# Shaping an antibody against the putative regulator JST12_15005

The target is the putative regulatory protein JST12_15005 from Armatimonadota: MSPILNVGFNNYVVTDKVVALVSSESAPMRRMVQILRKEGKVIDATQGRRTRSVLFTSGDGIVLSAISQETLAKRLTGGDNTVGESEEDEE

The starting binder is an antibody Fv: VH: QVQLQQSGAELMKPGASVKISCKATGYTSSIIAIEWVKQRPGHGLEWIGEIYLGLGETHYNEKFKGKATFTADKSSNTAYMQLSSLTSEDSAVYYCARSASVSRFGMGYWGQGTSVTVSS VL: DIKMTQSPSSMYASLGERVTITCKASQDIKSWLNWFQQKPGKSPKTLIYRASTLADGVPSRFSGSGSGQDYSLTISSLEYEDMGIYYCLQSYDYPLTFGSGTKLEIK

The predicted pose of the binder on its target:
Amino acid sequence: MSPILNVGFNNYVVTDKVVALVSSESAPMRRMVQILRKEGKVIDATQGRRTRSVLFTSGDGIVLSAISQETLAKRLTGGDNTVGESEEDEE
Amino acid sequence: QVQLQQSGAELMKPGASVKISCKATGYTSSIIAIEWVKQRPGHGLEWIGEIYLGLGETHYNEKFKGKATFTADKSSNTAYMQLSSLTSEDSAVYYCARSASVSRFGMGYWGQGTSVTVSS
Amino acid sequence: DIKMTQSPSSMYASLGERVTITCKASQDIKSWLNWFQQKPGKSPKTLIYRASTLADGVPSRFSGSGSGQDYSLTISSLEYEDMGIYYCLQSYDYPLTFGSGTKLEIK
């Protein structure tokens, strides 16, 4: 298991600090993100691209990624950890 | 580990207002909303709306706008719901609930319920 | 509003029987569906998150399946303690909406 997770655009999260990885498709999830942004609890790694996944960390902060939860899950389980591919897949 | 403790049962007259509390204790996260749910005897469950304890942000089911008002006390981790202009249709058990964790989104923890009875 | 059509509204089943309860959403809810059990006089208890993820402490005889608009809760071998009312909830879009409930009784 890699000690760091590439979440896109040269941003990394410490792998053992990831508590959960959730799709951002639902309206309630999107509202939670908006509210957490107002509270200063969001690290935005999307560079303005559409958010595809939300990473919850052990410190109550969240990380937004333009990489799908499936791709990030594969990276967490020791799959292809090539830097930058998911950004290109997202456009 | 999270517990939601609600205030006790209320016997109310038509036209009155009632305020129900929901105190969160144990390990709590400030980033998860408190949900309010209505259950009438012999009926199903209805979502009333939600409040985030951080900045007090709310979202209401349109059906309950004007009936329910949410407030919060951040220092005590307590959410409140006020029901106004009570009628017999407001007689129900009211629950507060929240997600068990950020990864287990939904109503994973539930309060014990608060029975409100509006006598005619 | 997303309407959740739950069936059956009530049923009788024998101990050890396989029981299936269904919920149909009026639109695709992308598996943002939870299942709850409520026993008389008690608060609801979560059984399943996200259509198929078993909640902590819930017996493995419970399972959830489905996608899109069609979801099922299955009890593989009914136990006496499984009596109660079962509800689904969609959390894909506001307002959050519940199914009407399924009362499960042991005959």

The site spans helical target residues between A27 and E39, strand residues including V19, V22 and F56, and loops carrying E25, S26 and D60. HC and LC mark the binder's heavy and light chains, and each chain is numbered sequentially. Every step mutates the parent, the best design so far. All structures and outcomes are computational estimates, not measurements.

## LC W to H at position 32, Y to V at position 94

How do these mutations look for binding? Poor: predicted binding deteriorates sharply. In the parent, LC W32 lies against target S26 and M29, and LC Y94 against target A27, P28 and R31. The variant cannot be placed reliably, perhaps because both side chains shrink.

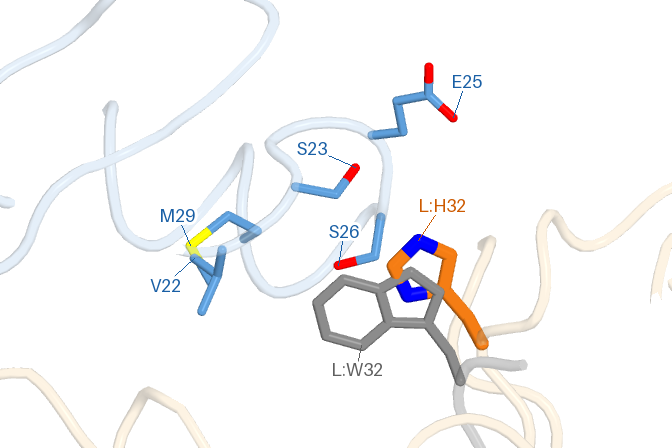
LC W to H at position 32 near target S26 and M29, with the old side chain gray, the new orange and target residues blue. Throughout, dashed lines are the polar contacts of just the one model drawn; the text follows the consensus of the predictions, so the two can differ.

## HC I to V at position 31, S to R at position 103

Can this pair be regarded as beneficial? No, it is predicted to be inconsequential, and the parent stays. HC V31 keeps isoleucine's contacts with target L36 and F56 and adds M32. HC R103 rests on target A20, which serine only grazes.

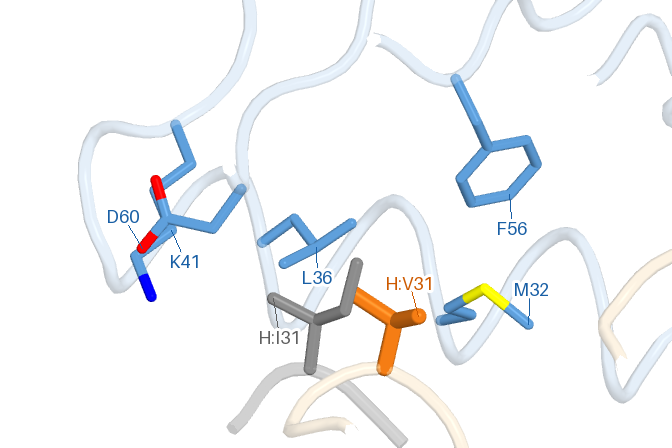
HC I to V at position 31, beside target M32, L36 and F56.

## HC S to F at position 29, E to G at position 57

Is this step likely to harm binding? Yes, severe harm is predicted. HC S29 only brushes target D60, while HC E57 leans on target I35. Glycine may sacrifice that packing and loosen the loop, but no dependable pose shows this.

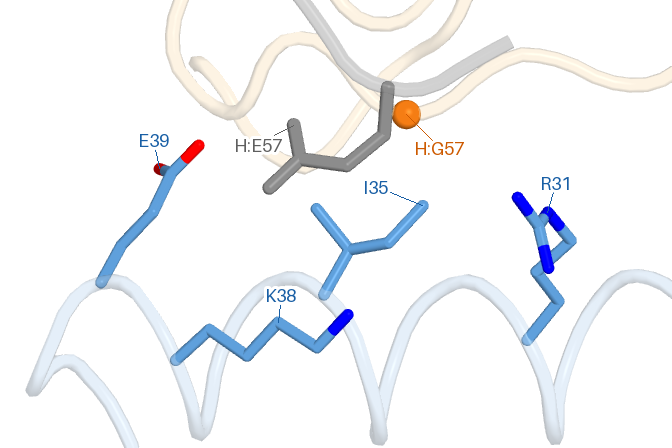
HC E to G at position 57, overlaid on the parent's pose near target I35 and K38.

## HC S to G at position 29, LC Y to T at position 94

How would you characterise the impact on the bound state? The modelled complex is greatly destabilised, its geometry uncertain. Threonine probably cannot cover target A27, P28 and R31 as LC Y94 does, though losing HC S29 near target D60 may also matter.

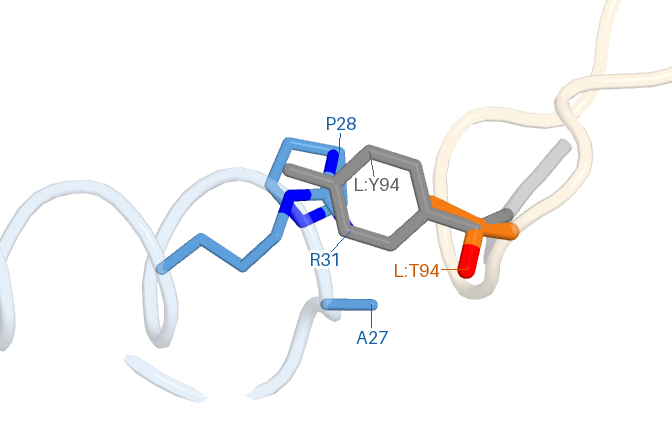
LC Y to T at position 94, beside target A27, P28 and R31.

## HC Y to R at position 52, LC Y to R at position 92

How do two arginines alter recognition? Predicted recognition worsens, and no reliable pose emerges. HC Y52 covers target M32 and I35, a greasy patch that may disfavor charge. LC Y92 contacts target E25 and S26 and shares a backbone hydrogen bond with A27.

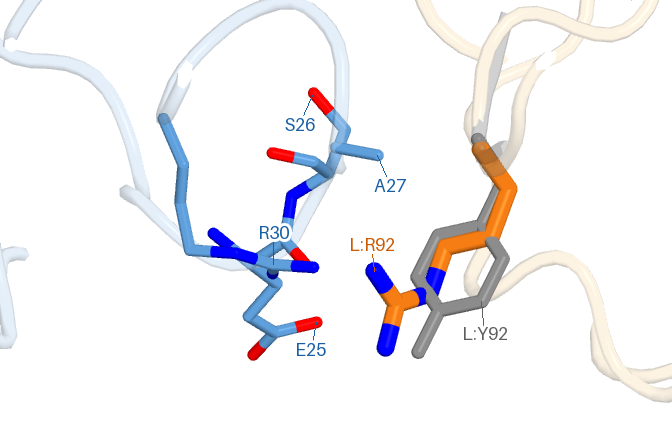
LC Y to R at position 92, overlaid on the parent's pose near target E25, S26 and A27.

## LC K to N at position 30, W to Q at position 32

How do these amides look for binding? Poor: computed binding deteriorates. LC N30 hydrogen-bonds to target E25, which lysine only skims. LC Q32 touches target E25 and S26 but lacks tryptophan's contact with M29. LC Y92 also loses its hold on target S26 and A27, and new contacts from HC Y52, HC L55 and LC S91 apparently cannot compensate.

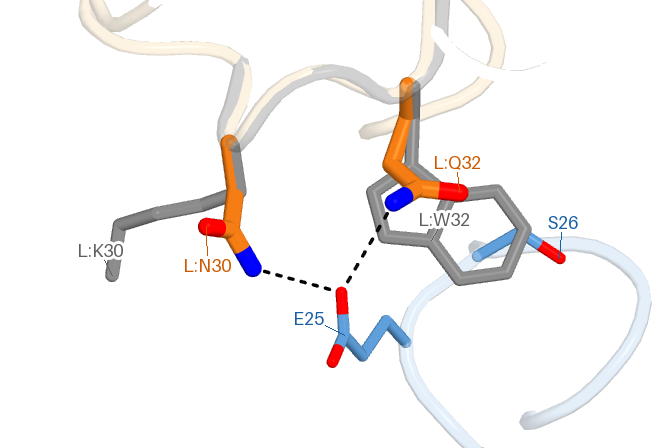
LC K to N at position 30 and W to Q at position 32 near target E25 and S26, with the parent overlaid on the new pose.

## HC V to L at position 102, LC Y to L at position 94

Do two leucines benefit engagement? No, they are predicted to be highly detrimental, leaving the pose unresolved. In the parent, HC V102 meets target F56. At LC 94, leucine remains hydrophobic but offers no flat ring to target P28, a possible cost.

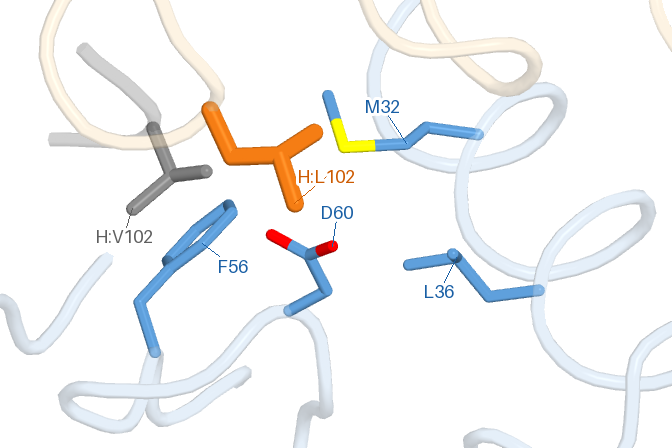
HC V to L at position 102, with target M32, L36 and F56.

## HC E to V at position 57, H to E at position 59

Is this pair likely to be harmful? Yes, much weaker binding is expected. HC E57 contacts target I35, and HC H59 grazes target R31. Valine and glutamate sound like suitable partners for these, but without a trustworthy pose the loss goes unexplained.

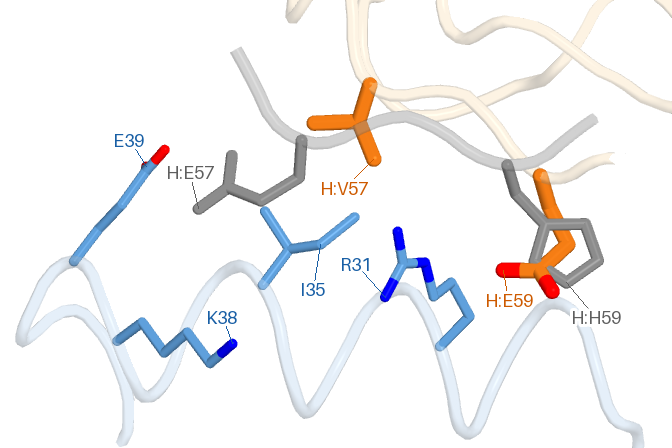
HC E to V at position 57 and H to E at position 59, near target R31 and I35.

## HC I to H at position 31, LC Y to I at position 94

What happens to the bound state? It is strongly destabilised in the prediction, with no clear pose. Histidine may be too polar for target L36 and F56, which HC I31 touches, and LC 94 again loses its ring beside target P28.

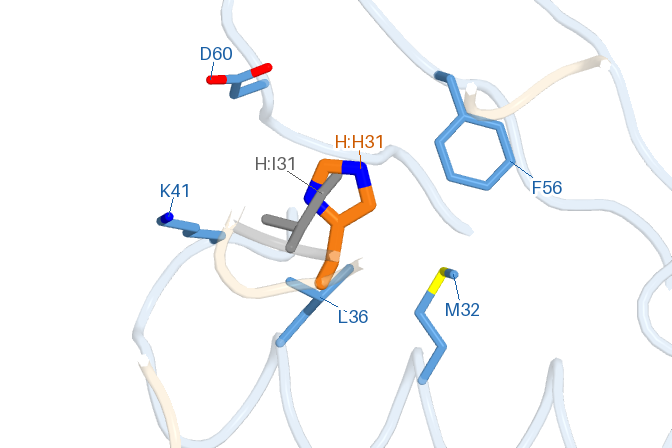
HC I to H at position 31, overlaid on the parent's pose near target L36 and F56.

## HC S to F at position 29, S to K at position 101

How does this step alter recognition? Predicted recognition improves, and the variant becomes the parent. HC F29 gives up serine's faint contact with target D60, while HC K101 just reaches target V19, where serine has no steady partner. These small changes do not explain the gain.

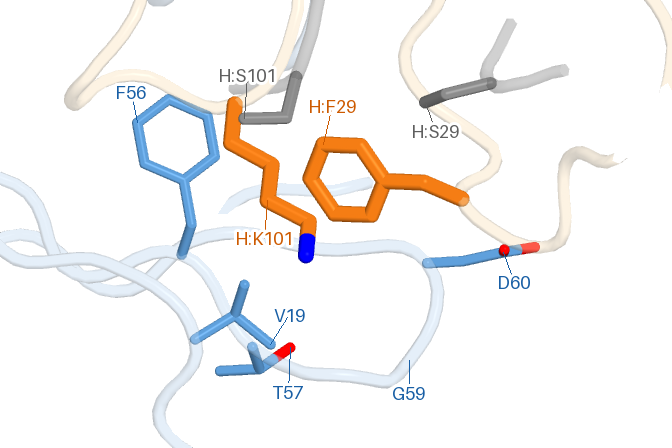
HC S to F at position 29 and S to K at position 101, with target V19, F56 and D60.

## HC V to L at position 102, LC S to G at position 91

How does this pair look for binding? Unremarkable: predicted binding is about unchanged, so the parent stays. HC L102 trades packing against target F56 for glancing contacts with V19, A20 and F56. LC G91, like serine, skims target S26 and P28. Leucine's tolerance here suggests that replacing LC Y94 drives the earlier double-leucine loss.

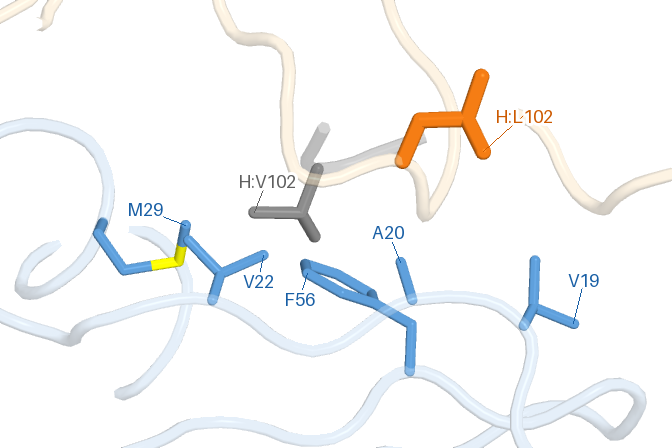
HC V to L at position 102, beside target V19, A20 and F56.

## HC S to Q at position 30, LC S to W at position 91

Can these larger residues be regarded as beneficial? No, modelled binding suffers badly, and the variant's placement is uncertain. Glutamine may disrupt the hydrogen bond from HC S30 to target D60, or tryptophan may crowd target S26 and P28.

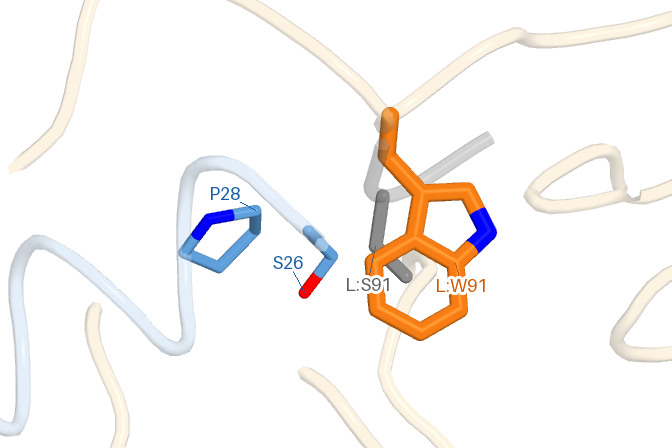
LC S to W at position 91, beside target S26 and P28.

## HC S to R at position 30, A to F at position 33

Are these mutations likely to harm binding? No, a benefit is predicted, and both are carried forward. HC R30 replaces the hydrogen bond to target D60 with packing and a salt bridge. HC F33 reaches target M32 and I35, where alanine makes no steady contact. Meanwhile HC Y52 shifts from target M32 to L36 and E39, hydrogen-bonding to E39 as the HC L55 backbone lets go. Charge pairing, hydrophobic coverage or both could be responsible.

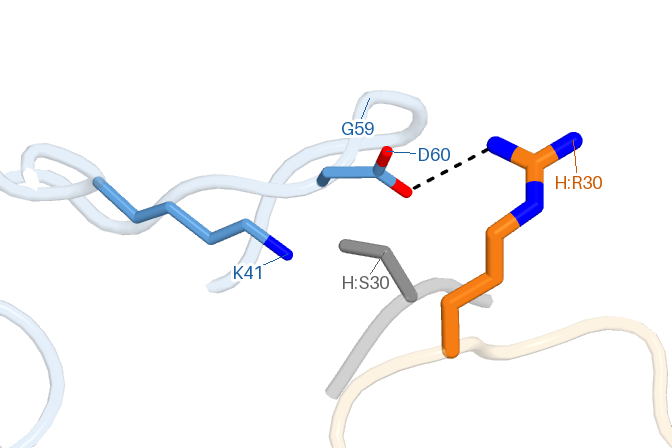
HC S to R at position 30, near target K41, G59 and D60.

## HC L to I at position 55, LC Y to N at position 94

How would you describe the effect on the bound state? The computed complex is heavily destabilised and has no convincing pose. HC L55 rests against target K38 and E39, where different branching might fit poorly. Losing LC Y94 is the likelier cause, since every pair replacing it fares badly.

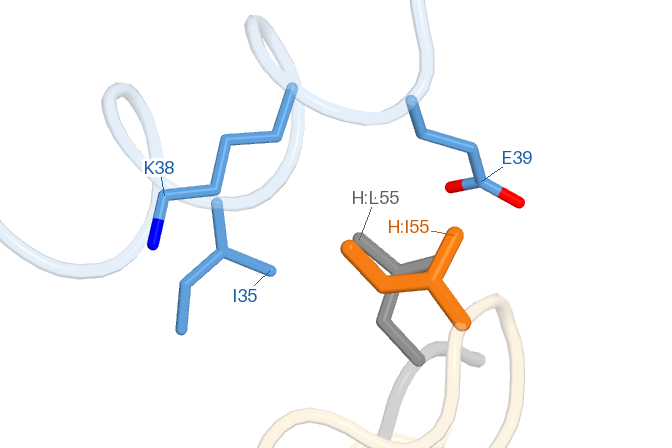
HC L to I at position 55, beside target I35, K38 and E39.

## HC V to P at position 102, LC K to G at position 30

How does recognition respond? Predicted recognition is essentially unchanged, and the parent remains. HC P102 keeps valine's contacts with target A20 and F56 and adds V19. LC G30 loses lysine's light touch on target E25, and LC Y92 stops packing there too. The gains and losses may cancel.

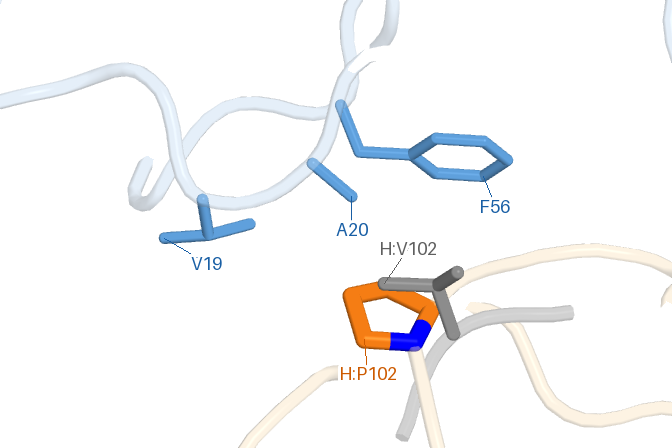
HC V to P at position 102, beside target V19, A20 and F56.

## HC R to T at position 30, R to P at position 104

How does replacing these arginines look? Promising: predicted binding improves, and both mutations are kept. HC T30 still touches target D60, without the salt bridge. HC R104 contacts target P28, M29 and M32 and hydrogen-bonds to the P28 backbone, whereas proline nestles against V22, M29 and F56. Its nonpolar ring plausibly suits that patch, though neither mutation is tested alone. HC K101 also settles onto target V19 and F56 as HC V102 withdraws, and HC E50 takes over from HC E57 in pairing with target R31.

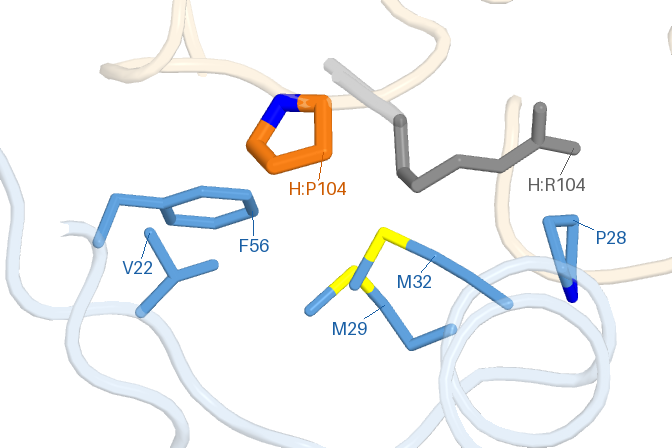
HC R to P at position 104, among target V22, P28, M29, M32 and F56.

## The resulting design

The best design carries HC F29, T30, F33, K101 and P104, and is predicted to bind far better than the start: VH: QVQLQQSGAELMKPGASVKISCKATGYTFTIIFIEWVKQRPGHGLEWIGEIYLGLGETHYNEKFKGKATFTADKSSNTAYMQLSSLTSEDSAVYYCARSAKVSPFGMGYWGQGTSVTVSS VL: DIKMTQSPSSMYASLGERVTITCKASQDIKSWLNWFQQKPGKSPKTLIYRASTLADGVPSRFSGSGSGQDYSLTISSLEYEDMGIYYCLQSYDYPLTFGSGTKLEIK

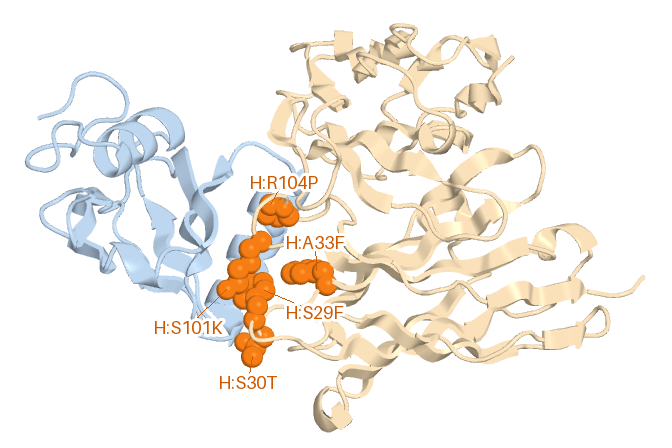
The final complex, with the target pale blue, the binder pale orange and side chains that differ from the start as orange spheres.

The predictions favor aromatic and nonpolar side chains at the centre of this site. LC W32, Y92 and Y94 cover the target from V22 to R31. HC I31, F33, Y52 and F105 meet its hydrophobic helical face, while HC F29, K101 and P104 gather around target F56. Complementary charges surround them: HC E50, HC E57, HC K74 and LC K30 pair with target R31, K38, E39 and E25, respectively. HC 30 needs no positive charge in the final design, and HC 102 tolerates valine, leucine or proline.

Because the mutations come in pairs, individual blame remains an inference. Still, the predictions favor keeping LC Y94 above all, and avoiding polar replacements for the other contacting aromatics, the loss of HC E57, and bulk at LC 91.